# A nanobody against a CopG family protein from Metallosphaera

The target was a CopG family ribbon-helix-helix protein from Metallosphaera: MKVISFKLERNKAEEARKILRGQKTTLSSQIRKYVERVIDQNLPVSAELEGDRLVIITVKVPDELYQKISRFVEEKRVKRSALLRTAVYMFVEENKRAKNDLTPLNTT

The starting nanobody, numbered sequentially rather than by an antibody scheme: QVQLVESGGGLVQPGGRLRLSCAASGFTFDFYPNQWYRQSPGTERELVAAILVIIGVTDYGDSVKGRFTISRDNAKTTVYLEMNSLKPEDTATYYCSAGYGGRSYWGRGTQVTVSS

Predicted structure:
Amino acid sequence: MKVISFKLERNKAEEARKILRGQKTTLSSQIRKYVERVIDQNLPVSAELEGDRLVIITVKVPDELYQKISRFVEEKRVKRSALLRTAVYMFVEENKRAKNDLTPLNTT
Amino acid sequence: QVQLVESGGGLVQPGGRLRLSCAASGFTFDFYPNQWYRQSPGTERELVAAILVIIGVTDYGDSVKGRFTISRDNAKTTVYLEMNSLKPEDTATYYCSAGYGGRSYWGRGTQVTVSS
């Protein structure tokens, strides 16, 4: 297991924690999931980090995933922190869409 | 049975414009087309544009920034490439692609020729 730390907007961290409240999963688990999706689909990452209030997020990743991350960021010429932040943004946004789609019969 | 079909290519004058479309079938937007590549004879395939649909992030090859725009129609699983201020150097076969599970899926390509 390897440890990665990155800066994130405080309000995004709070949004993520609210989503996780009452769930059987962790922010680190969700970050690993979305990082793998970005890498597997060869997706672009967000370069932007805005705001004047930042927090540090720490995530544990398996050695295999750490090597995938290292190759991806080198090949794409992006910062490792940008990939990790992108994963948080994806988690937050996907859960907003699921919440906004509240009909009990919408079961995709 | 994943299928990607590009369309909208053709012959156009320098300075002209084209809009390419990539129609996808057989998968959801989590696995939909999200990239455009191009290749000229004797060259390597190069990235033109990419989109991370969930958060709307885009990226472009240096030679097309400011001239090309990638976009998506969520309702129809179609990805577009709007190409403006076309140059002879943009002449190539254009491919849309989607990545899933470490694999790349490609369309057949559509030819764009920029010539006077």

All structures and binding effects described here were computed, not measured.

## CDR2 and the target's L43–P44 loop

The first variant combined L52N and D59S in CDR2. L52 had rested against target L43, P44 and M90, while D59 only grazed target P44. Predicted affinity was far higher than the starting design's, and this variant became the parent. N52 kept the loop contacts but left M90, S59 still grazed P44, and framework Y37 lost its hydrogen bond to target N42. Those contacts do not explain the gain, though shedding a negative charge may have helped.

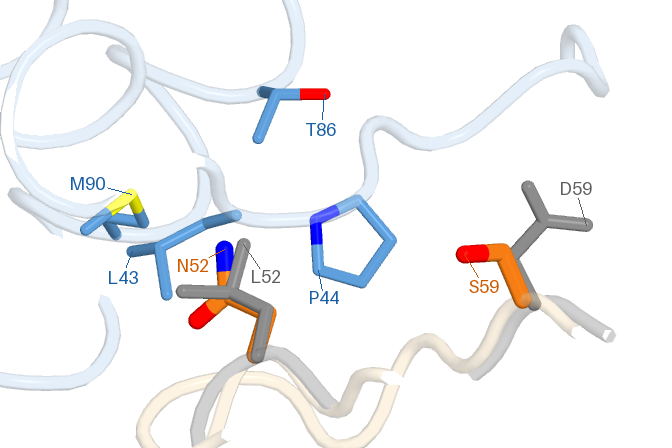
L52N and D59S near target L43, P44, T86 and M90, with old side chains gray, new ones orange and target residues blue. Here and below, any dashes link polar atoms that lie close in one sampled model; the text goes by what most predictions agree on, which may be fewer bonds.

Next came I54L and R103T. I54 lay against target M90, E93 and E94, its backbone hydrogen-bonded to target R97, whereas R103 in CDR3 had no steady partner. The variant was predicted to perform far worse than the parent. It could not be placed reliably on the target, leaving no contacts to show which edit mattered.

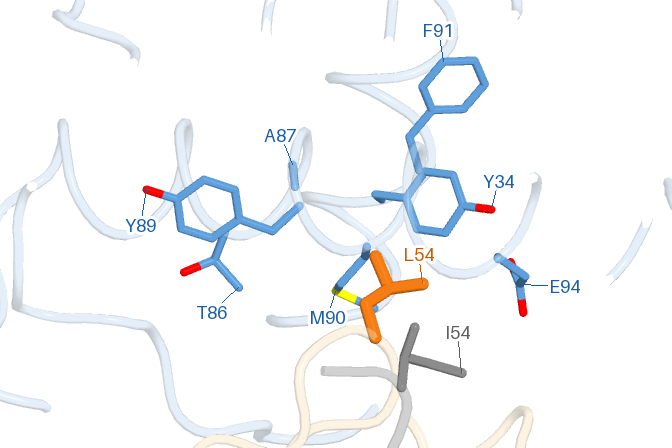
I54L overlaid on the parent's pose, near target Y89, M90 and E94.

D30N, N34M and G99R were made together. D30 sat near the like charge of target E94, N34 touched target L43, and G99 brushed target Q41. In the model, these edits impaired binding. The pose shifted, and R99 lay against target Q41 and hydrogen-bonded to the backbone of target D40. N30 only skimmed E94, and M34 lost L43, though binder P33 picked it up. Perhaps the longer methionine fitted poorly.

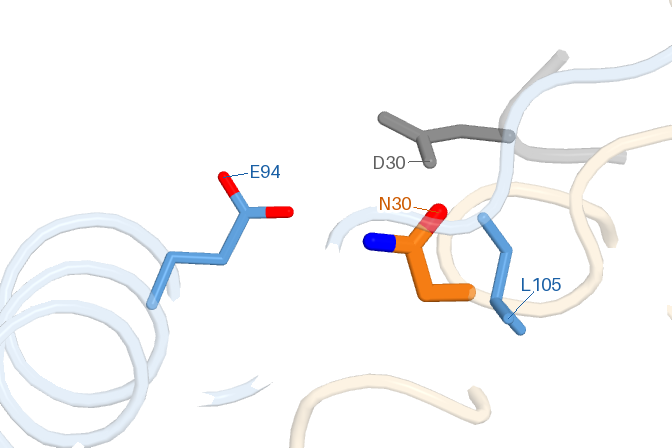
D30N near target E94 and L105, with the parent overlaid on the new pose.

N34M was then paired with S59D, changing residues that touched target L43 and grazed target P44, respectively. Affinity appeared far lower than the parent's in the prediction. No dependable pose emerged. Both edits were suspects, since one had featured in the previous loss and the other restored the original acid.

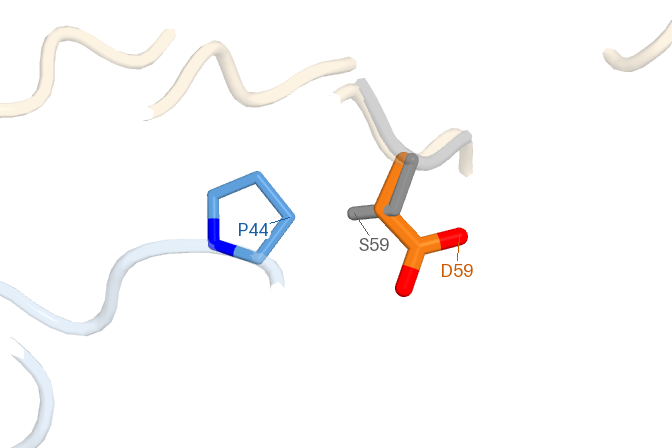
S59D overlaid on the parent's pose, beside target P44.

Q35I and N52H replaced a glutamine hydrogen-bonded to the backbone of target N42 and an asparagine resting on target L43 and P44. This variant fared far worse than the parent in the model. H52 kept both contacts and reached target M90, but I35 merely brushed N42, and binder N34 lost L43. Isoleucine's side chain cannot hydrogen-bond, so the lost backbone anchor was a plausible cause.

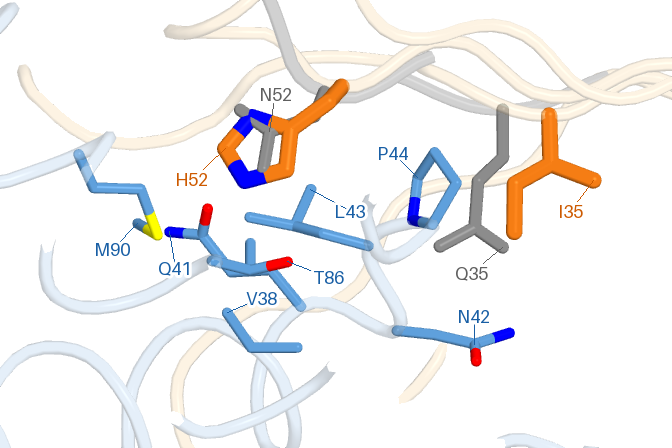
N52H and Q35I near target Q41, N42, L43, P44 and M90.

## CDR1, CDR3 and the target's D40–Q41 helix end

F29S was combined with I54L and G99R. F29 had no steady target contact, I54 sat on the target helix bearing M90, and G99 brushed target Q41. The edits were predicted to enhance binding, and all were carried into the new parent.

S29 remained free. L54 lay against target M90, E93, E94 and R97, without the earlier backbone hydrogen bond. R99 settled on target Q41, and both it and binder G102 hydrogen-bonded to the backbone of target D40, probably securing CDR3 at the helix end, where carbonyls lack helical partners. I54L and G99R had each appeared in a losing variant, so their companions or context likely mattered.

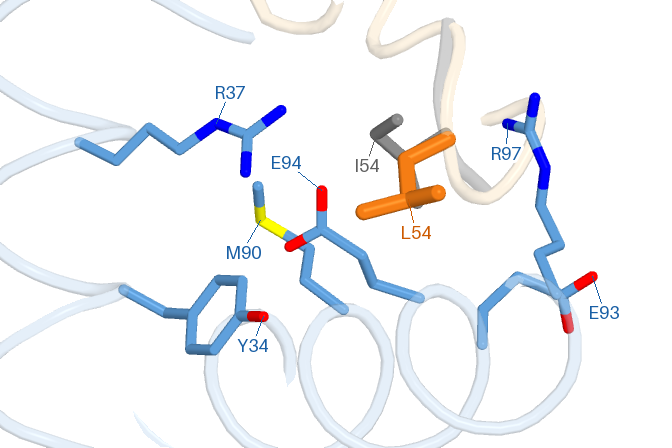
I54L near target M90, E93, E94 and R97.

P33G and Y100R followed. P33 had no steady partner, and Y100 only skimmed target D40 and Q41. Computed affinity rose above the parent's, so this variant took its place. The pose shifted: G33 and R100 made only slight contacts, and binder N34 and N52 left target L43. However, binder Y32 now lay against target R37, hydrogen-bonding to it and, through its backbone, to target Q41. Exchanging rigid proline for flexible glycine may have let CDR1 seat this tyrosine, though neither edit was tested alone.

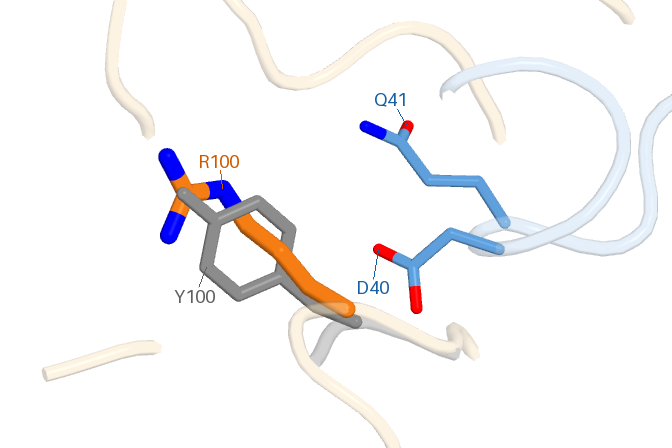
Y100R beside target D40 and Q41.

The next variant carried V57R, S59D and R100P. V57 covered target P44, V45 and S46, S59 grazed P44, and R100 skimmed target D40 and Q41. It was predicted to do far worse than the parent. There was no reliable pose to inspect, but a long charged residue could have disrupted the valine's compact fit, and proline could have bent CDR3.

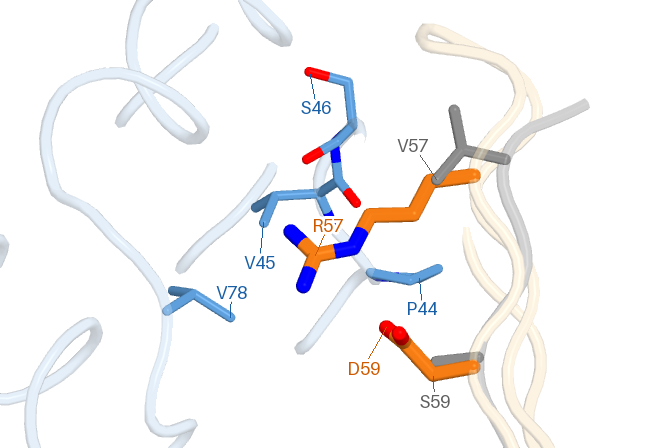
V57R and S59D overlaid on the parent's pose, near target P44, V45 and S46.

L54I, R99S and G102R altered the leucine on the target's M90 helix, the arginine against target Q41, and a glycine whose backbone bonded to target D40. Modelled binding was impaired. I54 no longer reached target R97, and binder I55 lost target E93. S99 kept Q41, but both R102 and binder G101 let go of D40. This turn may depend on backbone angles that favor glycine.

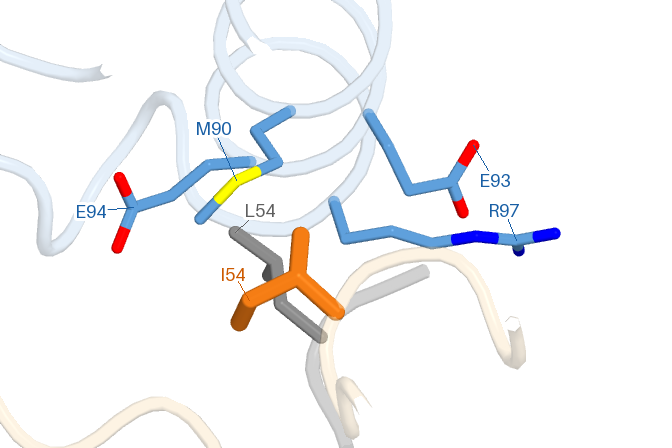
L54I near target M90, E93, E94 and R97.

F31L and R99L changed residues that respectively brushed and leaned on target Q41. Predicted affinity was about the same as the parent's, which was retained. Both leucines kept those contacts, while binder Y32 gained target L43 and binder R100 moved against Q41. Position 99 apparently did not need its charge in this setting.

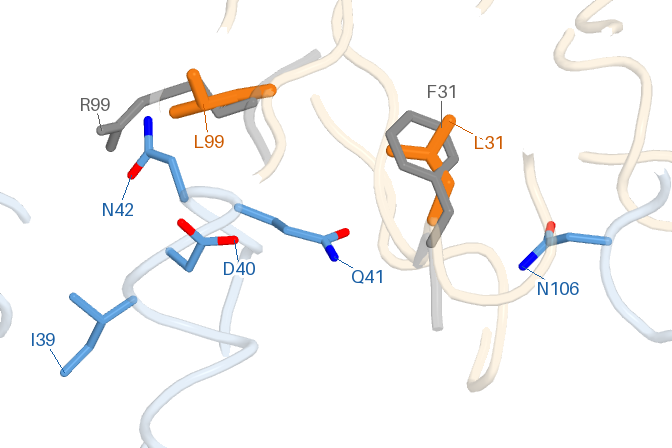
R99L and F31L near target I39, D40, Q41 and N42.

In the F31Y and G33R variant, both original residues had lightly touched target Q41, and G33 also target L43. Computed performance fell far below the parent's. The model found no convincing placement. An arginine where glycine had approached the target seemed likelier to crowd the interface than an added hydroxyl at 31.

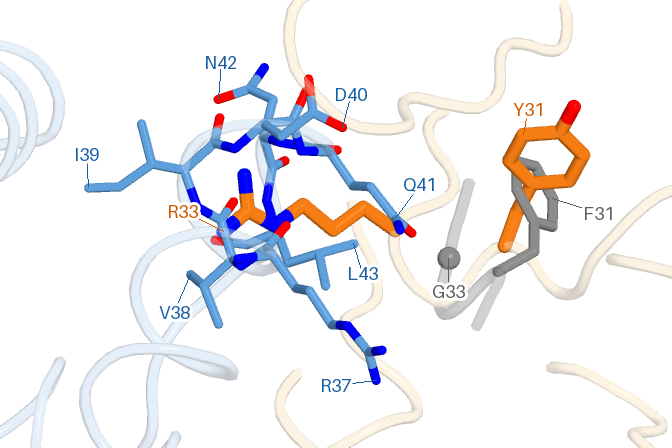
G33R and F31Y overlaid on the parent's pose, near target R37, Q41, N42 and L43.

## The target helix around M90

L54N and S59L replaced the leucine spanning target M90, E93, E94 and R97 and the serine grazing target P44. The pair greatly weakened modelled binding. L59 made fuller contact with P44, but the pose shifted and N54 only skimmed E93 and E94. Binder Y32 also lost its contact with target M90 and its hydrogen bonds to target Q41 and E94. Polar asparagine was probably a poor cover for methionine and the aliphatic stems of the charged residues nearby.

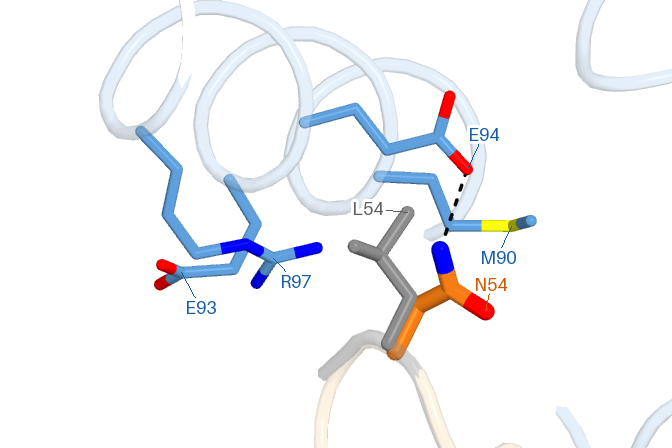
L54N near target M90, E93, E94 and R97.

N52D and I55V were chemically small edits, at residues resting on target P44 and on target Y89, M90 and E93, respectively. Predicted affinity was far below the parent's. In a shifted pose, D52 only brushed P44 and M90, and the shorter V55 no longer reached E93. Lost packing and a charge beside nonpolar residues may both have contributed.

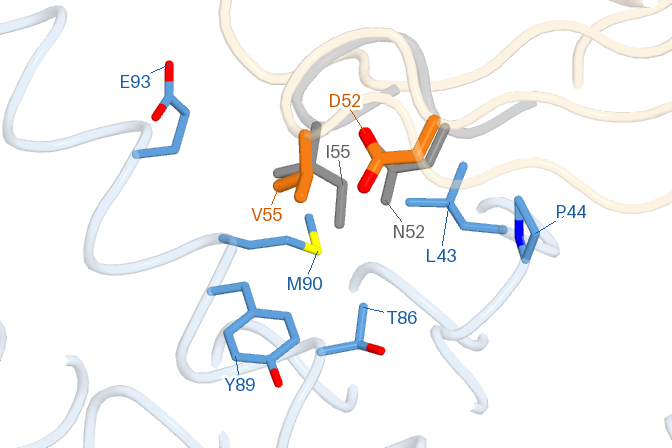
I55V and N52D near target P44, Y89, M90 and E93.

S29Y, Y32F and A50I came next. S29 grazed target E94, and A50 sat against target P44. Y32 lay across target R37, M90 and E94, hydrogen-bonding to both charged residues and, by its backbone, to target Q41. The variant performed far worse than the parent in the prediction. No trustworthy pose was found. Phenylalanine lacks the hydroxyl that probably bridged those charges, although added bulk at 29 or 50 could also have interfered.

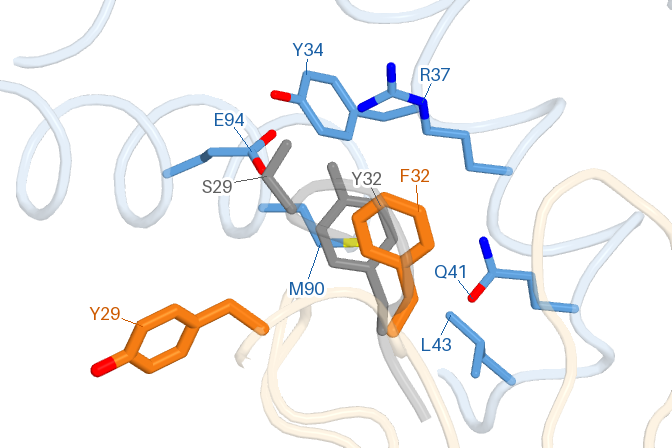
Y32F and S29Y overlaid on the parent's pose, near target R37, Q41, M90 and E94.

Y32S, I51L and L54K changed that same tyrosine, an isoleucine just touching target L43 and P44, and the leucine on the target's M90 helix. Together they severely impaired predicted binding. The complex was too uncertain to interpret, but removing the ring and charging position 54 would have stripped much of the nonpolar cover from M90.

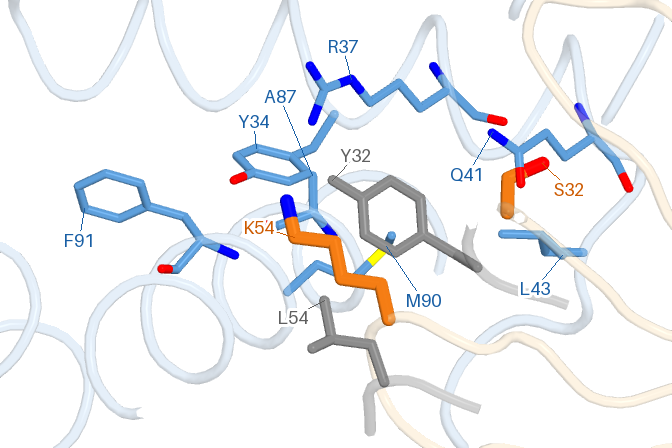
L54K and Y32S overlaid on the parent's pose, near target Y34, R37, L43 and M90.

## The rim along target D40 to S46

R99S and R100L removed the arginines that leaned on target Q41 and skimmed target D40 and Q41, respectively. Computed affinity roughly matched that of the parent, which stayed in place. Both new residues lay against Q41, and binder D30 formed a salt bridge with target R37. Neither positive charge seemed essential, and the earlier loss involving R99S more likely came from L54I or G102R.

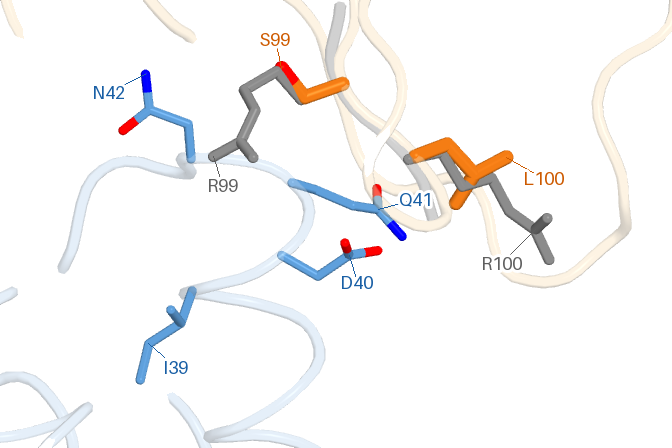
R99S and R100L near target I39, D40, Q41 and N42.

G33S and I55T replaced the glycine brushing target Q41 and L43 and the isoleucine against target Y89, M90 and E93. The variant was expected to bind far worse than the parent. It had no well-defined pose. Threonine is shorter and more polar than isoleucine, and even serine might have restricted CDR1.

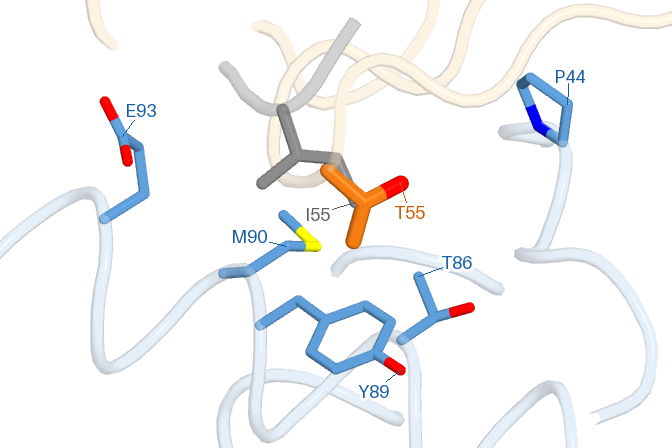
I55T overlaid on the parent's pose, near target Y89, M90 and E93.

G33L and G101H changed the glycine near target Q41 and L43 and one whose backbone bonded to target D40. Modelled binding was greatly weakened. H101 kept its bond and binder N52 regained target L43, but L33 found no steady partner. Binder Y32 lost its packing against target E94, and binder Q35 its bond to the target's Q41 backbone. With the losses concentrated in CDR1, G33L was the likelier cause.

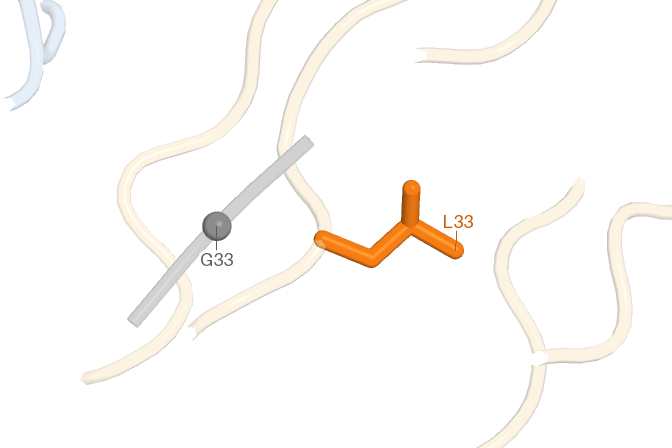
G33L, with the parent overlaid on the new pose and no target residue close enough to draw.

Q35H, V57R and S59R altered the glutamine bonded to the backbone of target Q41 and N42, the valine over target P44 to S46, and the serine grazing P44. Predicted affinity was far lower than the parent's. No credible pose resulted. Histidine may have missed the glutamine's hydrogen bonds, and the arginines may have crowded the loop.

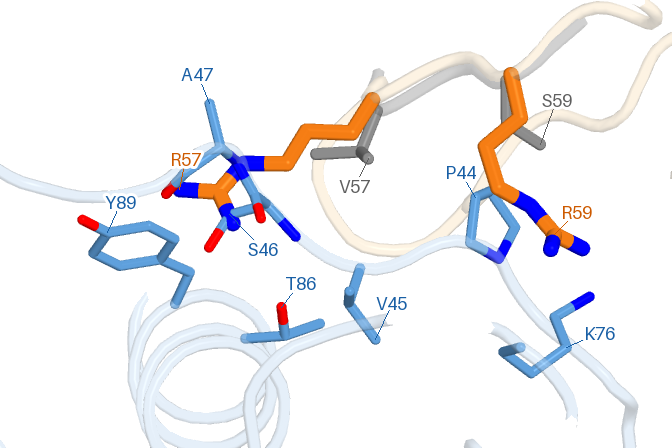
V57R and S59R overlaid on the parent's pose, near target P44, V45 and S46.

## What this target wants

The best design overall carried F29S, P33G, L52N, I54L, D59S, G99R and Y100R. It had a confidently modelled interface and was predicted to bind far better than the start.

Its sequence: QVQLVESGGGLVQPGGRLRLSCAASGFTSDFYGNQWYRQSPGTERELVAAINVLIGVTSYGDSVKGRFTISRDNAKTTVYLEMNSLKPEDTATYYCSARRGGRSYWGRGTQVTVSS

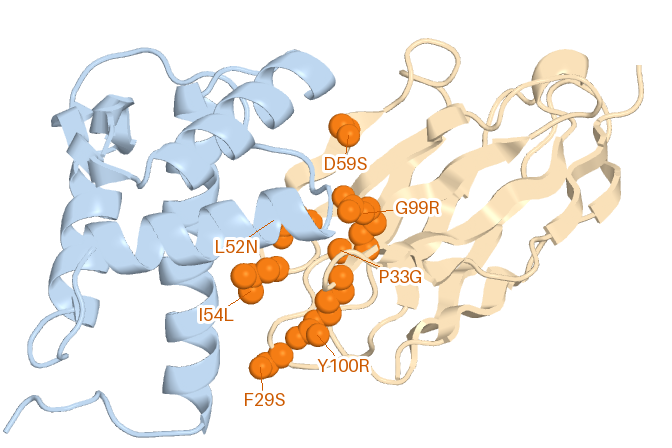
The final complex, with the target pale blue, the binder pale orange and side chains that differ from the start as orange spheres.

Because edits always came in groups, individual preferences remain inferences. The predictions favor nonpolar cover for the target's M90 helix from binder L54 and I55, with a tyrosine at 32 that also hydrogen-bonds to target R37 and E94. Along target P44 to S46, they favor compact, uncharged binder residues: A50, N52, V57 and, at the edge, S59.

At target D40 to N42, the predictions favor hydrogen bonding from binder Q35 and the backbones of binder D30, Y32, G101 and G102, with glycine at 33 probably helping CDR1 settle. Binder positions 99 and 100 tolerated uncharged replacements.

The changes to avoid, on these predictions, are side chains at binder position 33, replacement of Y32 or Q35, methionine at 34, polar residues at 54, shorter ones at 55, and charges at 52, 57 or 59 beside the target's P44 loop.